Substitutions in a minibinder against SpoVG

The target is the bacterial putative septation protein SpoVG.

Target sequence: MQITDVRIKLLNIDNRLKAIASVTFDDEIVIHDIKVIEGEEGLFLAMPSRKVGNDRYRDIAHPISSPAREKIETAVINKYNEEFEKQSSVETEPVTEENMETAENENE

Starting binder: DLEEFASRIRELMNRTTNPKIKAVLGKLLNVVETPPADGKKLAKKYANQLFKVGDKEKDYDIKVPVYLLAIAINMYIASQ

In silico complex, binder last:
């Protein structure tokens, strides 16, 4: 199982909740609403879950092995850091026209 | 939703064997079920304590929902 795409949406709502991620596997299945959370030991992920009745909650999807969990975490955290550094560069960049302002508004 | 929070707290208290997490969850449950005058302040305090005790938890089946609960409570308080 290969991770073929990771999308990050940076958040400014909560100090601990840093981003929402979507992960595509084998170019065939995407899992949405993965949360990037900052803990005391660093970033970790929360898989999407839903209520299944009787005060019970179940992940909609989750890794079932430690290697799979680490693969997903590494891919998402690496992409998060990349997007975070890109945001920080834009905030401190003196010239925006150099970055092709309106470069197709890649916001989709 | 306070009832949803209470439901999540009880579910976690029944599953965890971590006494520090269970103790903080118990305090949170009391605030959620019977909010005192300073309930928002207490809930925020206990949510922050959940992050601390959850950080040391190695069982992701407990750690993740503990963090999510604390985040949801803080967001609920901010929306009041």
């Amino acid at each position: 199982m290969q991770i073929t795409d990771v999308r990050i949406k940076l958040l400014n709502i909560d100090n601990r909740l840093k981003a929402i991620a979507s992960v595509t596997f084998d170019d065939e299945i995407v899992i949405h609403d993965i949360k990037v959370i900052e803990g005391e030991e660093g970033l970790f992920l929360a898989m999407p879950s839903r209520k299944v009745g009787n005060d019970r909650y179940r992940d909609i999807a989750h890794p079932i092995s430690s290697p799979a969990r680490e693969k997903i975490e590494t891919a998402v955290i690496n992409k998060y850091n990349e997007e975070f550094e890109k945001q920080s560069s834009v905030e401190t960049e003196p010239v925006t026209e150099e970055n092709m302002e309106t470069a197709e508004n890649e916001n989709e | 939703d306070l009832e949803e929070f209470a439901s999540r707290i009880r579910e976690l208290m029944n599953r965890t064997t971590n006494p520090k997490i269970k103790a903080v969850l118990g305090k949170l449950l009391n605030v959620v079920e019977t909010p005192p005058a300073d309930g928002k302040k207490l809930a925020k305090k206990y949510a922050n304590q959940l992050f601390k005790v959850g950080d040391k938890e190695k069982d992701y089946d407990i750690k993740v929902p503990v963090y999510l609960l604390a985040i949801a409570i803080n967001m609920y308080i901010a929306s009041q």

All structures and binding effects here, however plausible, are computed rather than measured.

Trial 1 is E11D/F51Y. Binder Glu11, in helix 1, rests against target Asp55, and binder Phe51, in helix 3, against target Arg16. The pair is expected to raise affinity and becomes the baseline. Both contacts persist, Asp11 also reaches target Tyr57, and binder Arg10 now meets target Asp55. Helix 1 may sit more snugly, but neither substitution can be credited alone.

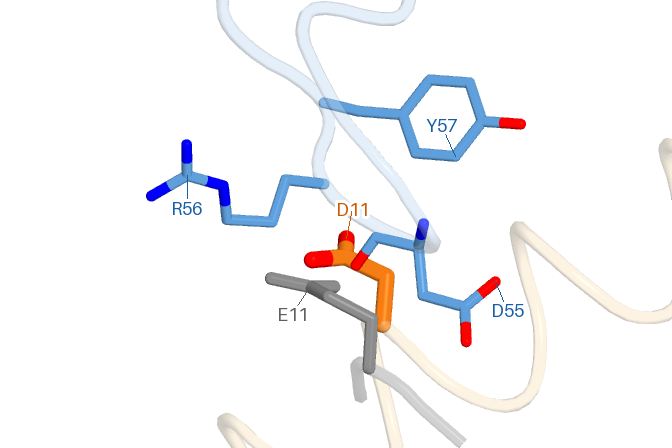
E11D, with the old side chain in gray, the new one in orange, and target Asp55, Arg56 and Tyr57 in blue. Each close-up shows one of several predicted models, with close polar atoms joined by dashes; the text counts only contacts that most of the models share.

In trial 2 the binder is altered by Y51M, replacing the ring that lies against target Arg16. Its predicted grip loosens, and Tyr51 stays. Methionine still touches Arg16, while binder Leu68 gains target Lys35 and binder Ile71 loses target Ile37. A flat ring probably supports the arginine better than a flexible chain does.

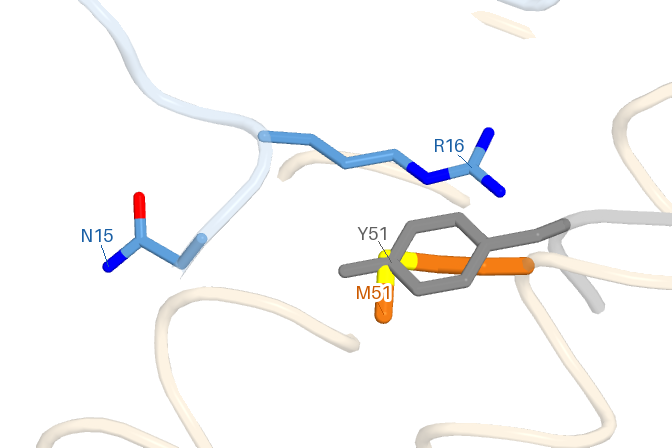
Y51M with target Asn15 and Arg16.

Trial 3, D55N, changes the binder's own Asp55 in helix 3, which forms a salt bridge with target Arg16 and touches target Glu40 despite their like charges. The prediction is weaker binding, so the baseline stands. Asn55 keeps the Glu40 contact without the salt bridge, and binder Ser7 no longer rests on target Asp55. Attraction to Arg16 seems to outweigh any repulsion from Glu40.

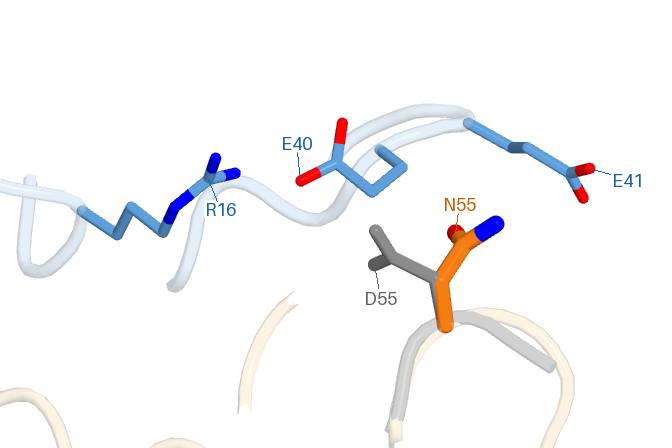
D55N with target Arg16, Glu40 and Glu41.

Trial 4, D55H/L68Y, replaces that same aspartate along with binder Leu68, which sits in helix 4 against target Ile37 and Ala46. When the pair is modeled, the complex is greatly destabilized, and neither substitution is kept. The binder cannot be placed reliably. Lost charge, added bulk or both could be responsible.

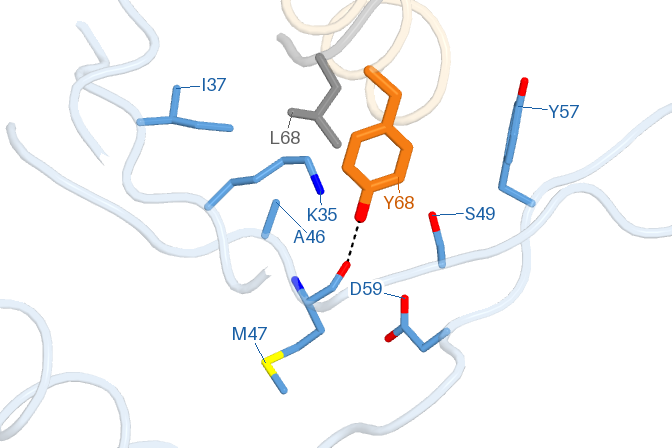
L68Y with target residues including Lys35, Ile37 and Ala46.

Trial 5 is Y51R, at the binder tyrosine that leans on target Arg16. The substitution is expected to lower affinity sharply and is dropped. No dependable bound structure emerges, though repulsion between two neighboring arginines is a plausible cause.

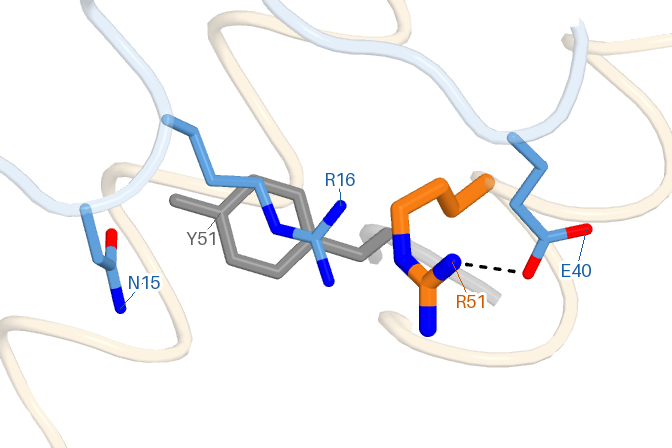
Y51R with target Asn15, Arg16 and Glu40.

In trial 6 the binder is altered by I71V, shortening a helix 4 residue that touches target Arg16, Leu17 and Ile37. Its computed grip is much looser, and Ile71 stays. The variant's position on the target is uncertain. Valine is only one carbon smaller, which suggests that this largely nonpolar patch needs the full reach of isoleucine.

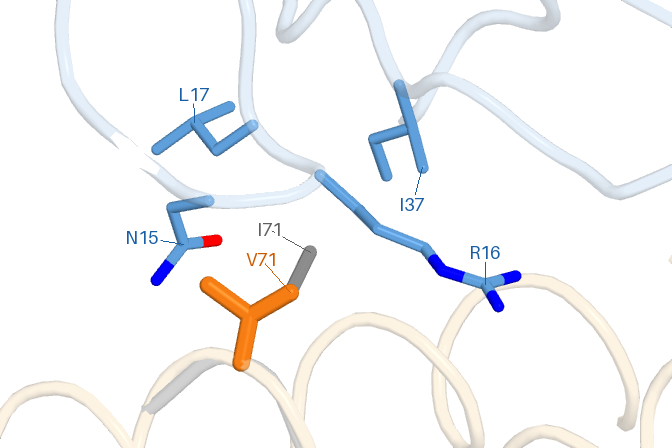
I71V, laid onto the earlier design's pose, with target Asn15, Arg16, Leu17 and Ile37.

Trial 7 is Y60I/L68F, both in helix 4, where binder Tyr60 contacts target Phe44 and binder Leu68 contacts target Ile37 and Ala46. The prediction is far weaker binding, and the baseline is unchanged. There is no trustworthy arrangement from which to read contacts. Removing one ring may leave a gap and adding another may cause crowding, but the effects cannot be separated.

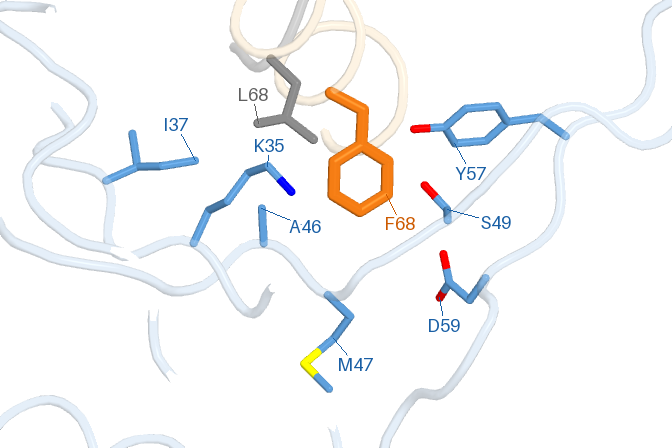
L68F with target residues including Lys35, Ile37 and Ala46.

Trial 8 is N14R, at a binder asparagine in helix 1 that has no consistent contact with the target. When it is modeled, the complex is stabilized, and N14R joins the baseline. Arg14 makes a hydrogen bond to the backbone of target Asp55. The longer side chain probably spans a distance that asparagine cannot.

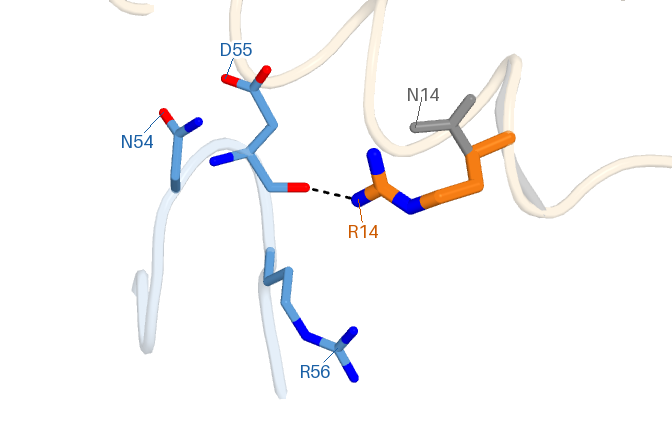
N14R, with the old binder laid onto the new pose, beside target Asn54, Asp55 and Arg56.

Trial 9 is L68T, at the binder leucine covering target Ile37 and Ala46. It is expected to lower affinity, and Leu68 stays. Threonine only grazes those residues and target Lys35. New contacts appear between binder Asp11 and target Arg56 and between binder Met75 and target Ile13, but they apparently cannot make up for the hydrophobic contact lost with a smaller, more polar side chain.

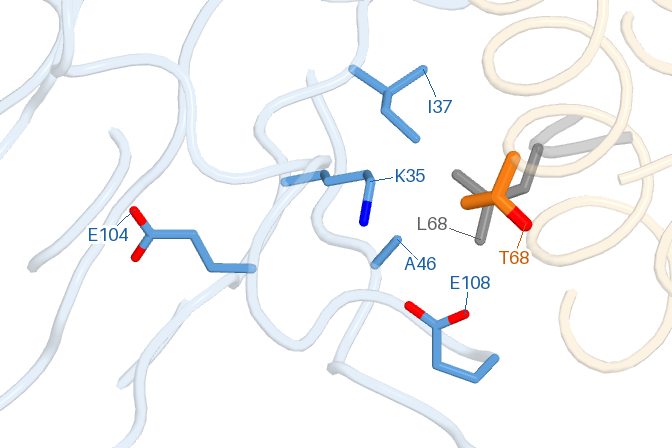
L68T with target residues including Lys35, Ile37 and Ala46.

In trial 10 the binder is altered by R10K, at a helix 1 arginine that forms a salt bridge with target Asp55. Its predicted grip loosens, so Arg10 is retained. Lysine still touches that aspartate but loses the bridge, while binder Asp11 picks up target Arg56. Positive charge alone seems insufficient here without arginine's reach and forked hydrogen-bonding tip.

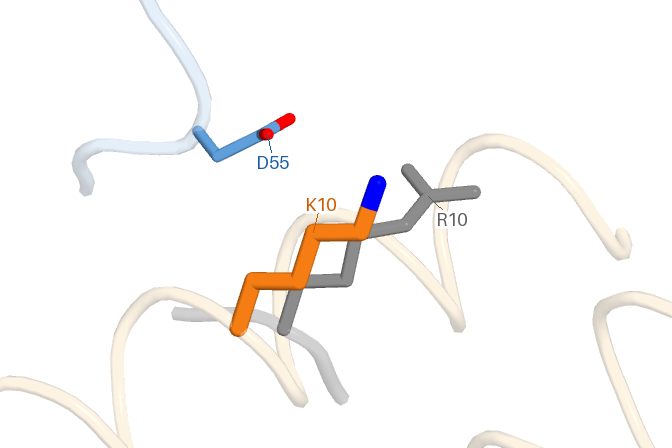
R10K with target Asp55.

Trial 11 is R8W, where binder Arg8 in helix 1 lies against target Tyr57. The prediction is much weaker binding, and the substitution is set aside. Tryptophan also touches Tyr57, but binder Ser7 loses its contact with that ring. The bulky indole may disturb the seating of the helix, although so small a contact change hardly explains so large a loss.

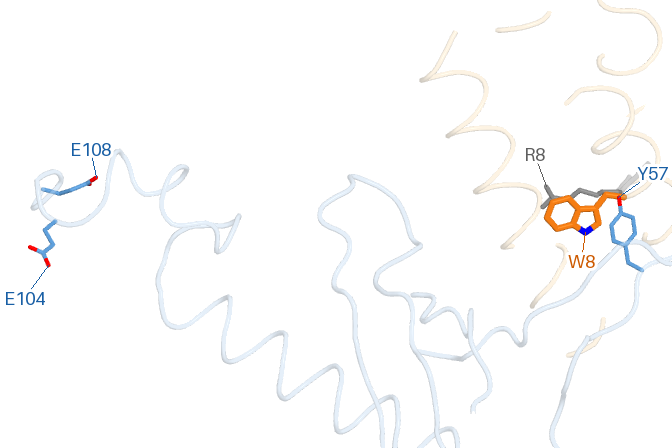
R8W with target Tyr57, Glu104 and Glu108.

Trial 12 repeats Y51R on the baseline that now carries Arg14, with binder Tyr51 still against target Arg16. When it is modeled, the complex is strongly destabilized, and tyrosine stays. This time contacts can be read: binder Arg51 forms a salt bridge with target Glu40 but lies against the positive Arg16, and binder Ile71 loses target Ile37. Together with Y51M, this suggests that losing the ring is costly and that a like charge adds to the cost.

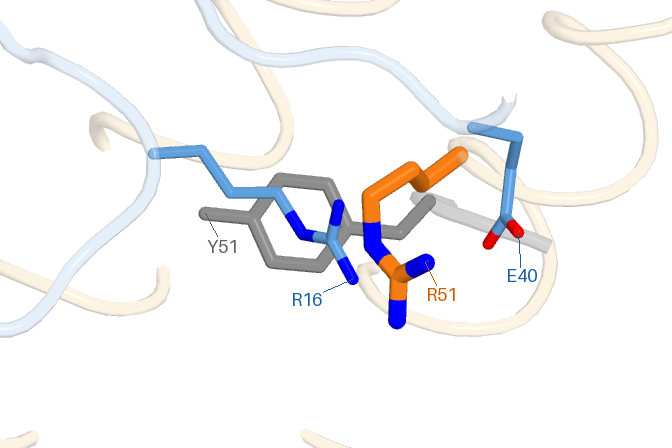
Y51R with target Arg16 and Glu40.

Trial 13 is L68Y alone, replacing the binder leucine beside target Ile37 and Ala46. It is expected to lower affinity greatly and is not kept. No reliable binding mode is found. This substitution could therefore account for trial 4 by itself, though D55H remains untested alone. With threonine also disfavored, and phenylalanine part of a disfavored pair, the site appears to suit a medium-sized aliphatic side chain.

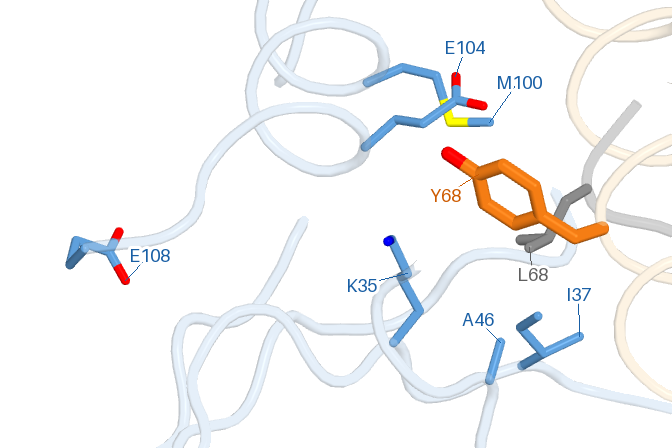
L68Y with target residues including Lys35, Ile37 and Ala46.

In trial 14 the binder is altered by D55I, at the aspartate that pairs with target Arg16 and touches target Glu40. Its modeled grip loosens markedly, and the aspartate stays. Like asparagine, isoleucine keeps the Glu40 contact and loses the salt bridge. Its larger penalty may come from placing a side chain that cannot hydrogen bond among charged neighbors.

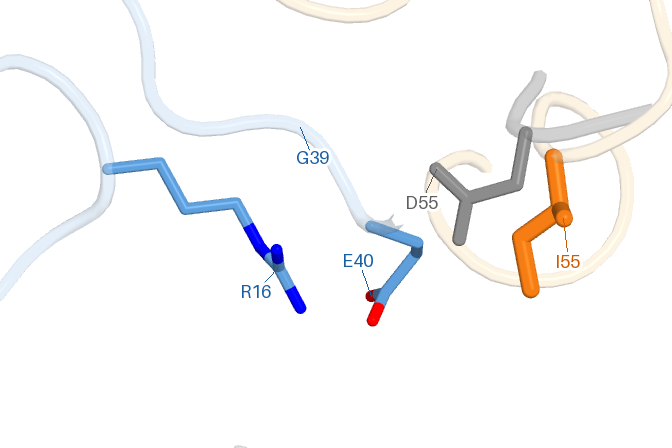
D55I with target Arg16, Gly39 and Glu40.

Trial 15 is R14Y, at the binder arginine that hydrogen bonds to the backbone of target Asp55. The prediction is far weaker binding, so Arg14 remains. Tyrosine finds no lasting partner, and binder Ser7 parts from target Tyr57. Like the original asparagine, the rigid ring probably cannot bring a hydrogen-bond donor to this target loop.

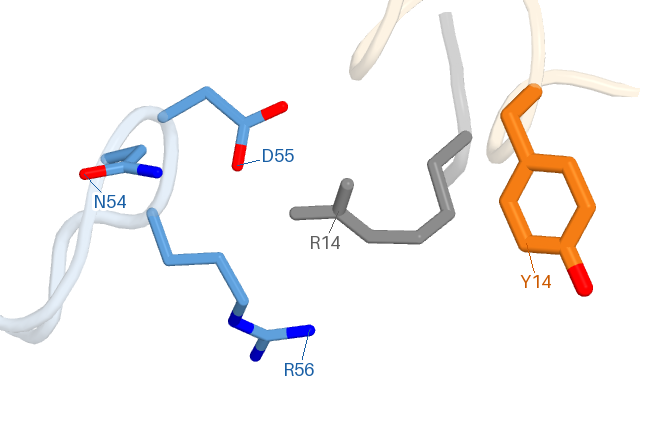
R14Y with target Asn54, Asp55 and Arg56.

Trial 16 is V64A, where binder Val64 in helix 4 touches target Phe44 and Ala46. When it is modeled, the complex is stabilized, and V64A enters the baseline. Ala64 keeps only Ala46, while binder Asp11 gains a contact with target Arg56 and a hydrogen bond to the backbone of target Tyr57. The smaller side chain may let the binder settle differently against the target's strands. That apparently outweighs binder Ile71 losing target Ile37 and binder Asp61 nearing the like charge of target Asp59.

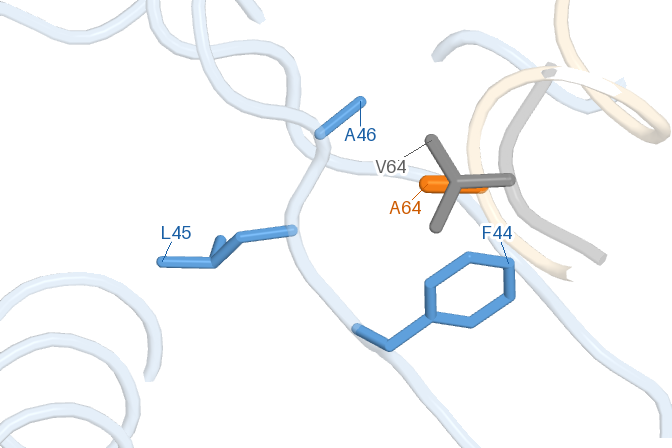
V64A with target Phe44, Leu45 and Ala46.

Trial 17 is S7T, where binder Ser7 in helix 1 hydrogen bonds to target Asp55 and touches target Tyr57. It is expected to lower affinity, and serine stays. Threonine contacts target Lys51, Asp55 and Tyr57 but lacks the hydrogen bond, and binder Asp11 loses target Asp55. The added methyl may turn the hydroxyl away from its partner.

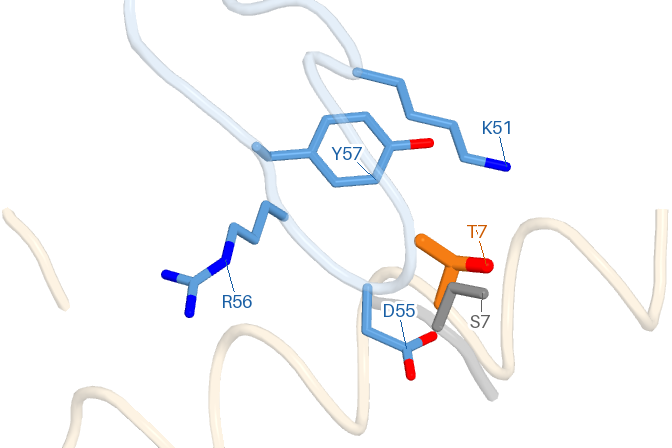
S7T with target Lys51, Asp55, Arg56 and Tyr57.

The best design overall comes from trial 16. It carries E11D/N14R/F51Y/V64A and is predicted to bind far better than the start, with a confidently modeled interface.

Final binder: DLEEFASRIRDLMRRTTNPKIKAVLGKLLNVVETPPADGKKLAKKYANQLYKVGDKEKDYDIKAPVYLLAIAINMYIASQ

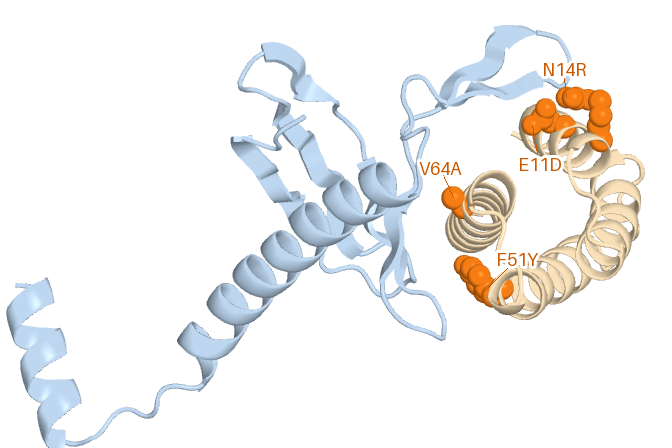
The final complex, with the target in pale blue, the binder in pale orange and the side chains that differ from the start as orange spheres.

Against this target, the predictions favor a closely sized nonpolar face on binder helix 4: a small Ala64 over target Ala46, Leu68 across target Lys35, Ile37 and Ala46, and Ile71 against target Arg16 and Leu17. Binder Tyr67 also covers target Arg16, Ile37, Gly39 and Phe44, though no trial varies it.

In binder helix 1 they favor polar side chains around target Asp55, Arg56 and Tyr57. Binder Ser7 and Arg10 give that aspartate a hydrogen bond and a salt bridge, binder Arg8 lies on the tyrosine, and binder Asp11, introduced only alongside F51Y, bonds to the tyrosine's backbone. Binder Arg14 is favored too, although in the final model it rests against the like-charged target Arg56 without its earlier hydrogen bond. In helix 3 the preference is for an aromatic ring at binder position 51, facing target Arg16, and aspartate at binder position 55, which pairs with that arginine in intermediate models and bonds to the backbone of target Glu40 in the final one.

On the binder, the predictions argue against methionine or arginine at 51, neutral replacements at 55, tyrosine or threonine at 68, and large rings at 8 or 14. Even the conservative S7T, R10K and I71V lower predicted affinity, so the length and shape of a side chain appear to matter as well as its chemical class.